Side-chain replacements in a minibinder against a hemerythrin-like protein

The target is a hemerythrin-like domain-containing protein from Bacteroidota.

Target sequence: MENTVIYDSDLHFEHKQWKRELEFWQDELKTFKHRLSELIGRYEDQEVLAKLEHFQNEFILHGSIIEELEETIDEHESNMAEHSKVGEEALDVALVNKHVEFRKKMETQRQIYADLKKNFYEFLTEYWT

Starting binder sequence: MSVADVKRTIHEQLAIYAELHRLARAARGSGSGEAMERVRALKREFSRRFDVQRREIRAFLAQ

Computed backbone of the complex, before any changes:
């Protein structure tokens, strides 16, 4: 896929890719929350429980962010559909600018989530028996 | 507050969050703005409770 020119079809394609990625993140978080629930039953040590509470907070907060991102993509798709219905032929600069802004937001959240996963996997290797 | 209270609270938070997630997906699928707004109100109440509970848990675990 070439990214040097932006058309409506390019926006739709990227939205679909982001939605698939966000759905995958939700599936991973569901797995992580399940593992966290299992670990909570094993430990009485307050330091371990504090780490579990930390990850629980992070998974809930990040899951909420993912839901907001999903909603924003749906909103962008709706706005694009309405723009097409009123017969505006050229891509609206405002629609393109919001898309580029959202791409930056996705890049930021991708990195934050990757770091969260790395920290959780390191925690699991230390405490999973 | 006890260790058992902490574990119970965390389990309850995960269960409520999972239910809110299911409701949010259903509301999105319905296309109903009213359903989406109702879910947002539930999320705000959950978030408020969550913030209070995590502060209490952290204070207990730091002892």
């Amino acid at each position: 896929m070439e990214n040097t020119v932006i058309y409506d079809s390019d926006l739709h394609f990227e939205h679909k890719q982001w939605k698939r990625e966000l759905e995958f993140w939700q599936d991973e978080l569901k797995t992580f929350k399940h593992r966290l629930s299992e670990l909570i039953g094993r430990y009485e040590d307050q330091e371990v429980l504090a780490k579990l509470e930390h990850f629980q907070n992070e998974f809930i907060l990040h899951g909420s962010i993912i839901e907001e991102l999903e909603e924003t993509i749906d909103e962008h798709e709706s706005n694009m559909a309405e723009h097409s219905k009123v017969g505006e032929e050229a891509l609206d600069v405002a629609l393109v600018n919001k898309h580029v802004e959202f791409r930056k937001k996705m890049e930021t959240q991708r990195q934050i989530y990757a770091d969260l996963k790395k920290n959780f996997y390191e925690f699991l290797t230390e405490y999973w028996t | 507050m006890s260790v058992a209270d902490v574990k119970r609270t965390i389990h309850e938070q995960l269960a409520i969050y999972a239910e809110l997630h299911r409701l949010a997906r259903a509301a999105r699928g319905s296309g109903s703005g009213e359903a989406m707004e109702r879910v947002r109100a539930l999320k705000r109440e959950f978030s408020r409770r969550f913030d209070v509970q995590r502060r209490e848990i952290r204070a207990f675990l730091a002892q």

Every structure and outcome below reflects how a predictive model sees the interface, and none is a laboratory measurement.

1. The binder replacement V3L is computed to be unfavorable. V3, at the start of the first helix, rests against target L49, whereas leucine only grazes target E44, Q46 and L49. The shorter valine seems to fit this spot better, and the starting design is kept.

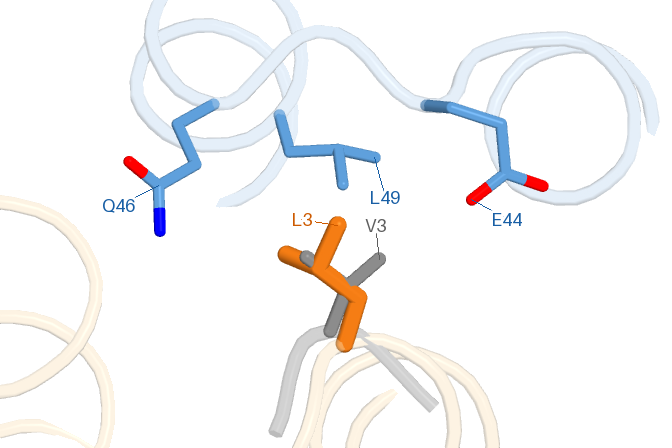
V3L beside target E44, Q46 and L49, with the old side chain gray, the new one orange and target residues blue. Only one of the repeated predictions is pictured each time, with dashes for its possible hydrogen bonds; a bond that most other predictions lack is treated as absent in the text.

2. K7A is far inferior to the starting design by the score. The lysine lies against target I40, hydrogen-bonds to the backbone of I40 and Y43, and forms a salt bridge with E44, where a target helix gives way to a loop. With alanine, the binder cannot be placed reliably, which suggests that the long, charged K7 is an anchor.

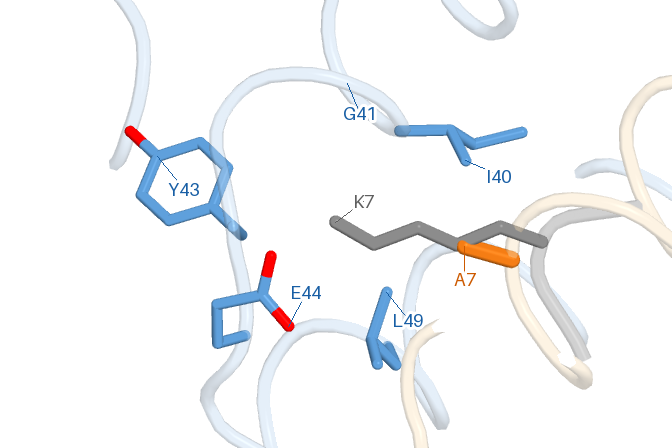
K7A laid onto the earlier design's pose, near target I40, Y43 and E44.

3. Y17D is computed to be strongly favorable. Midway along the first helix, tyrosine touches target K33, I60 and G63 and hydrogen-bonds to the backbone of G63 and S64. Aspartate keeps the I60 contact and forms a salt bridge with K33. Elsewhere, binder R54 gains a hydrogen bond to target N57, while binder F46 and F50 lose some packing. A small polar partner for K33 appears to suit this site better than a bulky ring. This mutant becomes the best design so far.

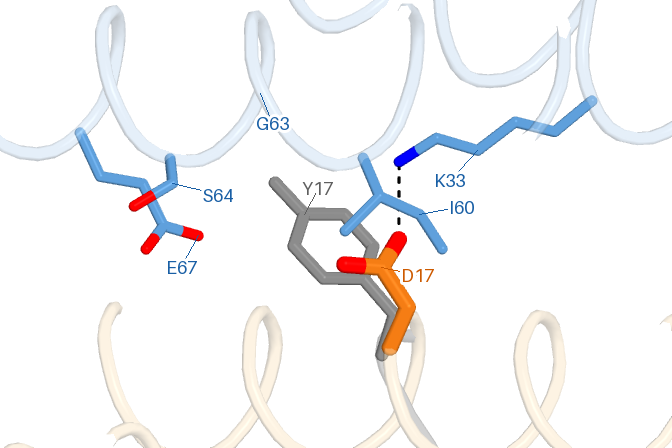
Y17D with target K33, I60, G63, S64 and E67.

4. By the score, K43A is inferior to the Y17D design. From the second helix, K43 forms a salt bridge with target E67, while alanine makes no lasting contact. Binder R28 picks up a bridge to E67 but apparently does not make up for the missing lysine, so K43 stays.

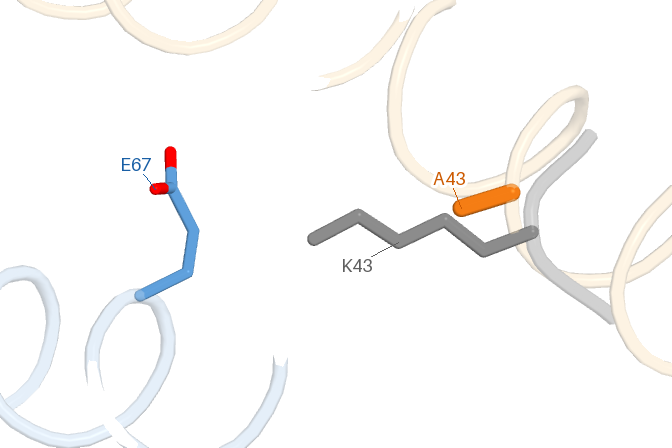
K43A opposite target E67.

5. The triple mutant K7M/D17E/R40K is computed to be strongly unfavorable. The original residues form salt bridges with target E44, K33 and E71, respectively, and the mutant has no dependable docked arrangement. D17E and R40K preserve charge, so loss of the lysine at position 7 is the likeliest cause, although this mutant does not isolate it.

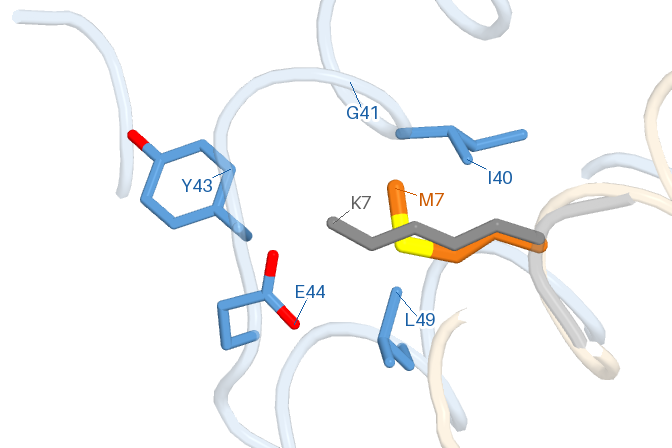
K7M superimposed on the earlier design's pose, with target I40, Y43 and E44.

6. K7Q/L14N/R28H is inferior by the score. Glutamine keeps the hydrogen bonds to the target backbone at I40 and Y43 but loses the E44 salt bridge. Asparagine only skims target K33, S37 and Q56, where leucine packs. Histidine trades salt bridges with target E70 and D74 for packing and a hydrogen bond to D74, and binder R40 loses its bridge to target E71. Any of these losses may contribute.

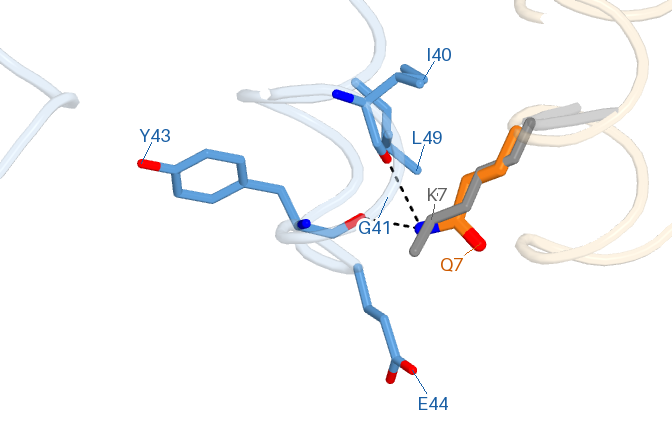
K7Q near target I40, G41, Y43 and E44.

7. H11N is computed to be neutral. Histidine hydrogen-bonds to target S37 and leans on S37 and I40, while asparagine retains only the hydrogen bond. The ring's packing therefore seems dispensable, but with nothing gained, H11 is kept.

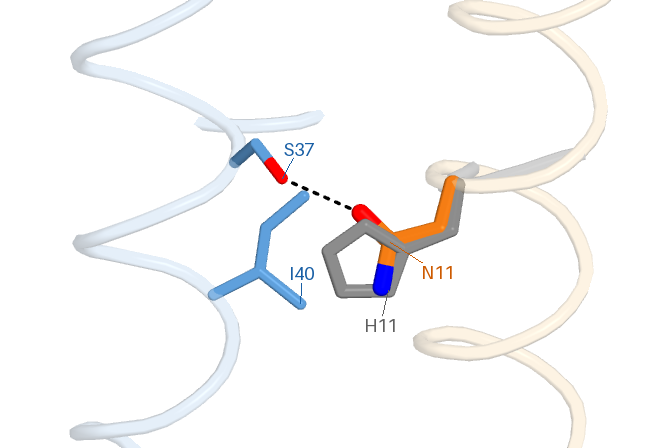
H11N beside target S37 and I40.

8. D17N leaves the score about where it was. The salt bridge with target K33 becomes a hydrogen bond, and contact with target I60 persists. The advantage of aspartate over tyrosine thus probably comes from a short polar side chain meeting K33, more than from the charge itself. D17 is retained.

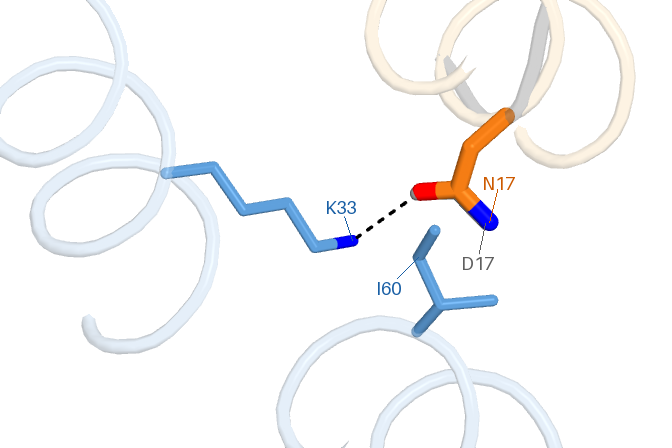
D17N with target K33 and I60.

9. I10L/L23K/A24W is superior by the score. Leucine makes the same contacts as isoleucine with target I40, E53 and Q56, and binder position 23 has no stable contact before or after. Where alanine only brushes target E67, tryptophan spreads across E67, E70 and E71 and hydrogen-bonds to E71. Binder K7 also shifts a hydrogen bond from the backbone of target I40 to that of G41. The broad indole ring is a plausible source of the gain, but A24W is not tested alone. All three replacements join Y17D in the best design so far.

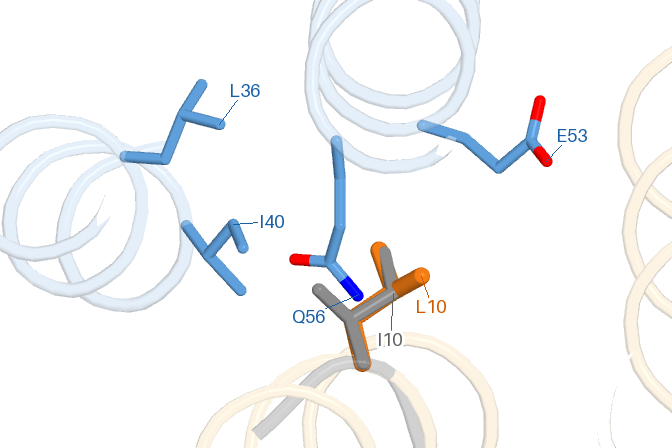
I10L among target L36, I40, E53 and Q56.

10. V3I/L10D/L14I is computed to be highly unfavorable. The binder adopts a different pose: position 10 leaves target I40, E53 and Q56 for H54 and N57, and position 14 leaves target K33, S37 and Q56 for N57, I60 and L61. Position 3 slides toward target E47 and A50. A carboxylate would sit poorly between nonpolar I40 and acidic E53, which may drive the shift, although the two isoleucines could also contribute.

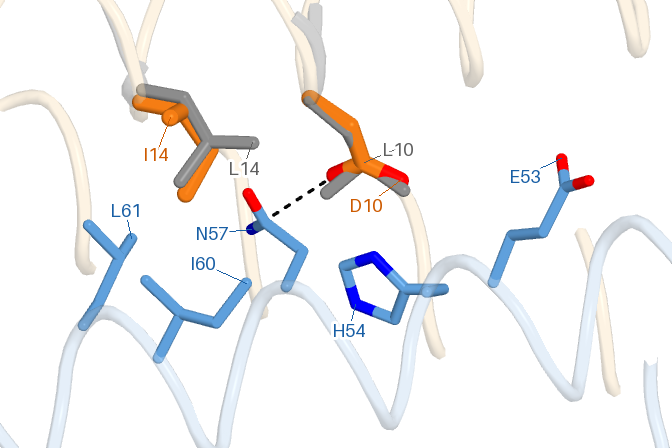
L10D and L14I, with the old binder laid onto the new pose, near target E53, H54, N57, I60 and L61.

11. For K23R/R49M/E56P, the computed effect is neutral. None of these binder positions holds a contact with the target before or after replacement. Even proline, which usually disturbs a helix, carries no evident cost in this combination. The replacements are not carried forward.

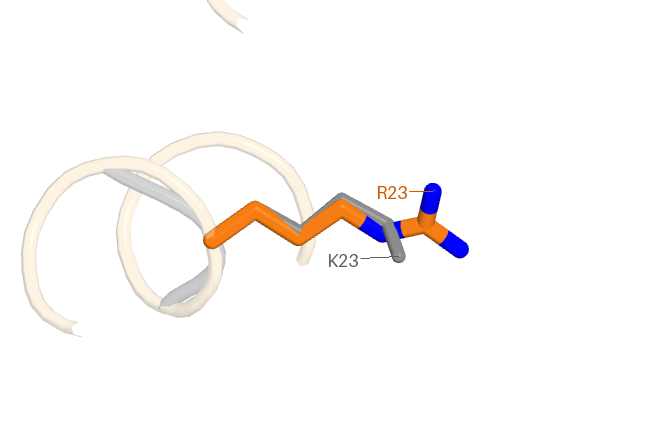
K23R, with no target residue close enough to be drawn.

12. R25M is level with the best design so far by the score. Arginine forms a salt bridge with target E23, and methionine makes no persistent contact. This charge pair seems to add little, as is common for bridges exposed to water. R25 remains.

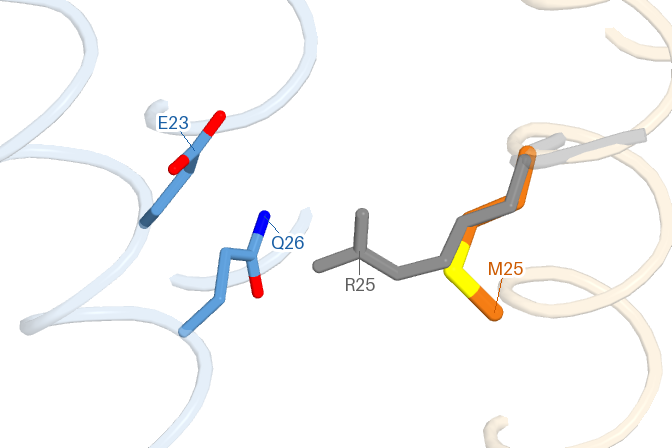
R25M near target E23 and Q26.

13. By the score, K7G/H21Y/F50S is greatly inferior. Before replacement, K7 holds the target loop at Y43 and E44, H21 contacts target Q26 and hydrogen-bonds to E67, and F50 lightly touches target I60. Afterward, the binder's placement is too uncertain to assign contacts. The result echoes K7A, so removal of the lysine could suffice, though the other replacements are not cleared.

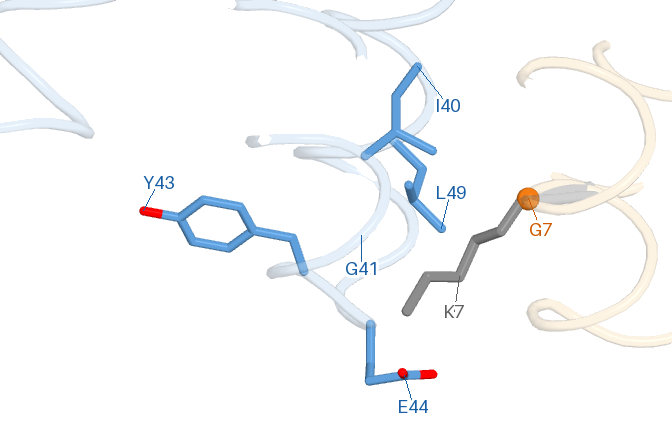
K7G laid onto the earlier design's pose, beside target G41, Y43 and E44.

14. K7M/L14Q/M36N is computed to be very unfavorable. It removes the amino group that meets target E44 and puts polar amides at two packing sites, L14 against target K33, S37 and Q56, and M36 against target E71. No trustworthy pose emerges. Both mutants containing K7M behave this way, which suggests that a long side chain without a hydrogen bond donor is not enough at position 7.

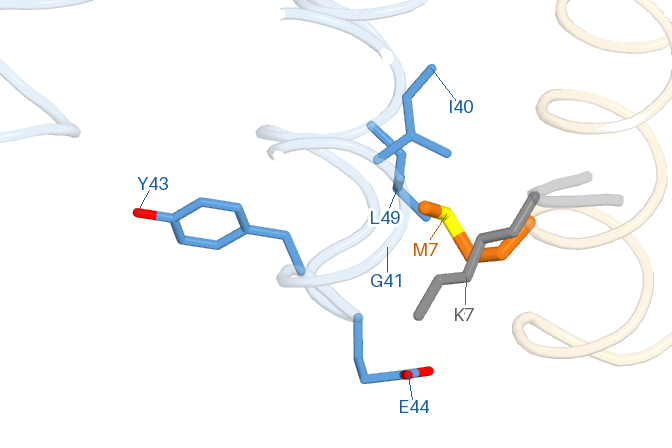
K7M overlaid on the earlier design's pose, with target I40, G41, Y43, E44 and L49.

15. D51E makes no appreciable difference to the score. Neither acid engages the target steadily from this position on the second helix, so the extra methylene presumably has nothing to reach. D51 is kept.

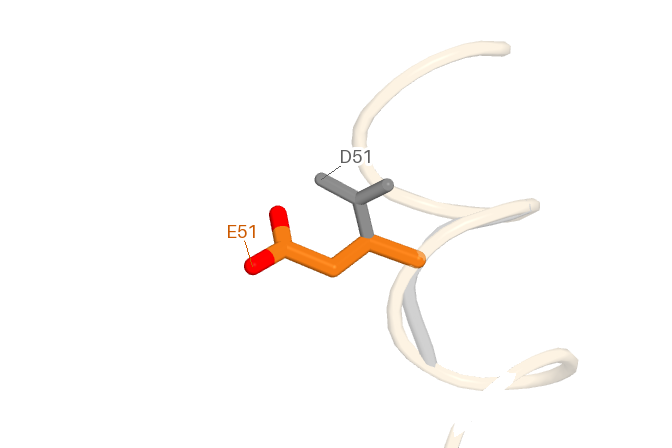
D51E, with no target residue near enough to show.

16. K7R/H21R/R28Y is computed to be neutral overall. Arginine at position 7 preserves the salt bridge with target E44 and hydrogen-bonds to the backbone of I40, G41 and Y43. R21 makes a salt bridge with target E67 in place of histidine's hydrogen bond and packing. Y28 gives up bridges to target E23, E70 and D74 but hydrogen-bonds to K19 and D74, removing a like-charge approach to K19. Gains and losses may cancel, yet arginine appears able to do the job of K7. The mutant is not adopted.

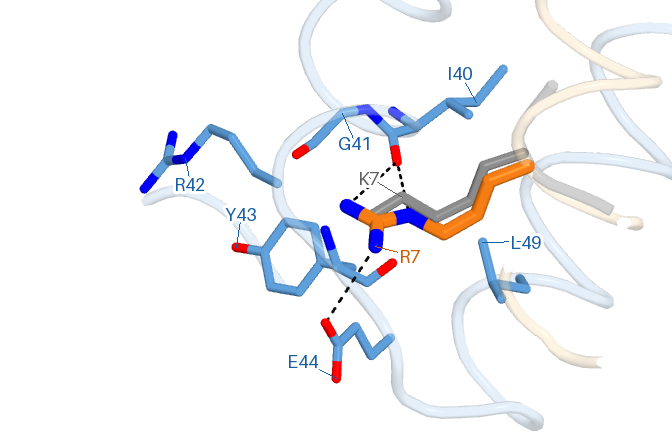
K7R with target I40, G41, R42, Y43, E44 and L49.

17. T9I/K23R/F46V roughly matches the best design so far by the score. Neither the old nor the new side chains make sustained contact with the target, which fits the lack of effect. F46 packs against target I60 in the starting design, but that contact is already lost with Y17D.

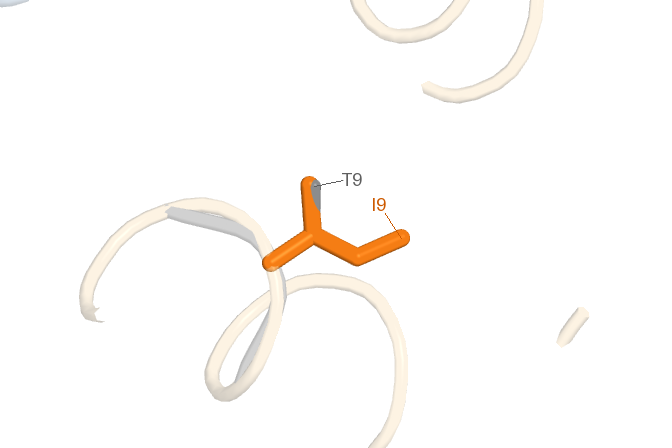
T9I, with no target residue within drawing range.

The best design overall is mutant 9, which carries I10L/Y17D/L23K/A24W and is far superior to the starting design by the score. Its interface is predicted with confidence.

Final binder sequence: MSVADVKRTLHEQLAIDAELHRKWRAARGSGSGEAMERVRALKREFSRRFDVQRREIRAFLAQ

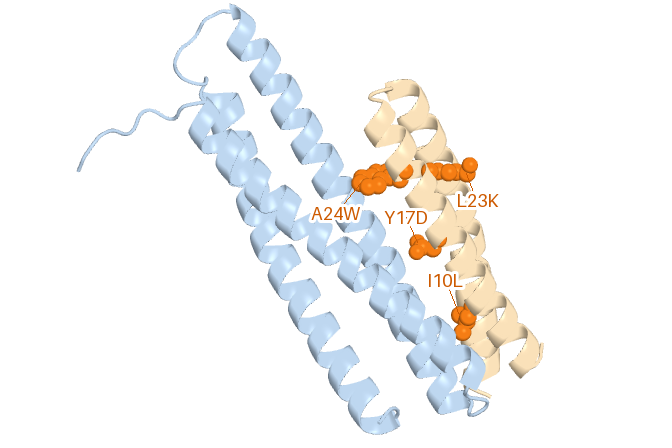
The whole final complex, with the target pale blue, the binder pale orange and side chains that differ from the start as orange spheres.

Against this target, the predictions favor a long, positively charged hydrogen bond donor at binder position 7, lysine or probably arginine, to meet target E44 and the neighboring backbone. They also favor valine over leucine at position 3, and a short polar residue, aspartate or asparagine, at position 17 beside target K33. Nonpolar side chains at positions 10 and 14 and tryptophan at 24 appear suitable, on evidence from combined replacements only. The target's acidic stretch of E67, E70, E71 and D74 is met by binder R28, R40 and K43, of which only K43 is shown to matter on its own.

The predictions argue against a small or nonpolar residue at position 7, tyrosine at 17, removal of the lysine at 43 and, less certainly, an acid at 10. The replacements tried at binder positions 9, 11, 25, 46, 49, 51 and 56 appear tolerated but bring no predicted gain.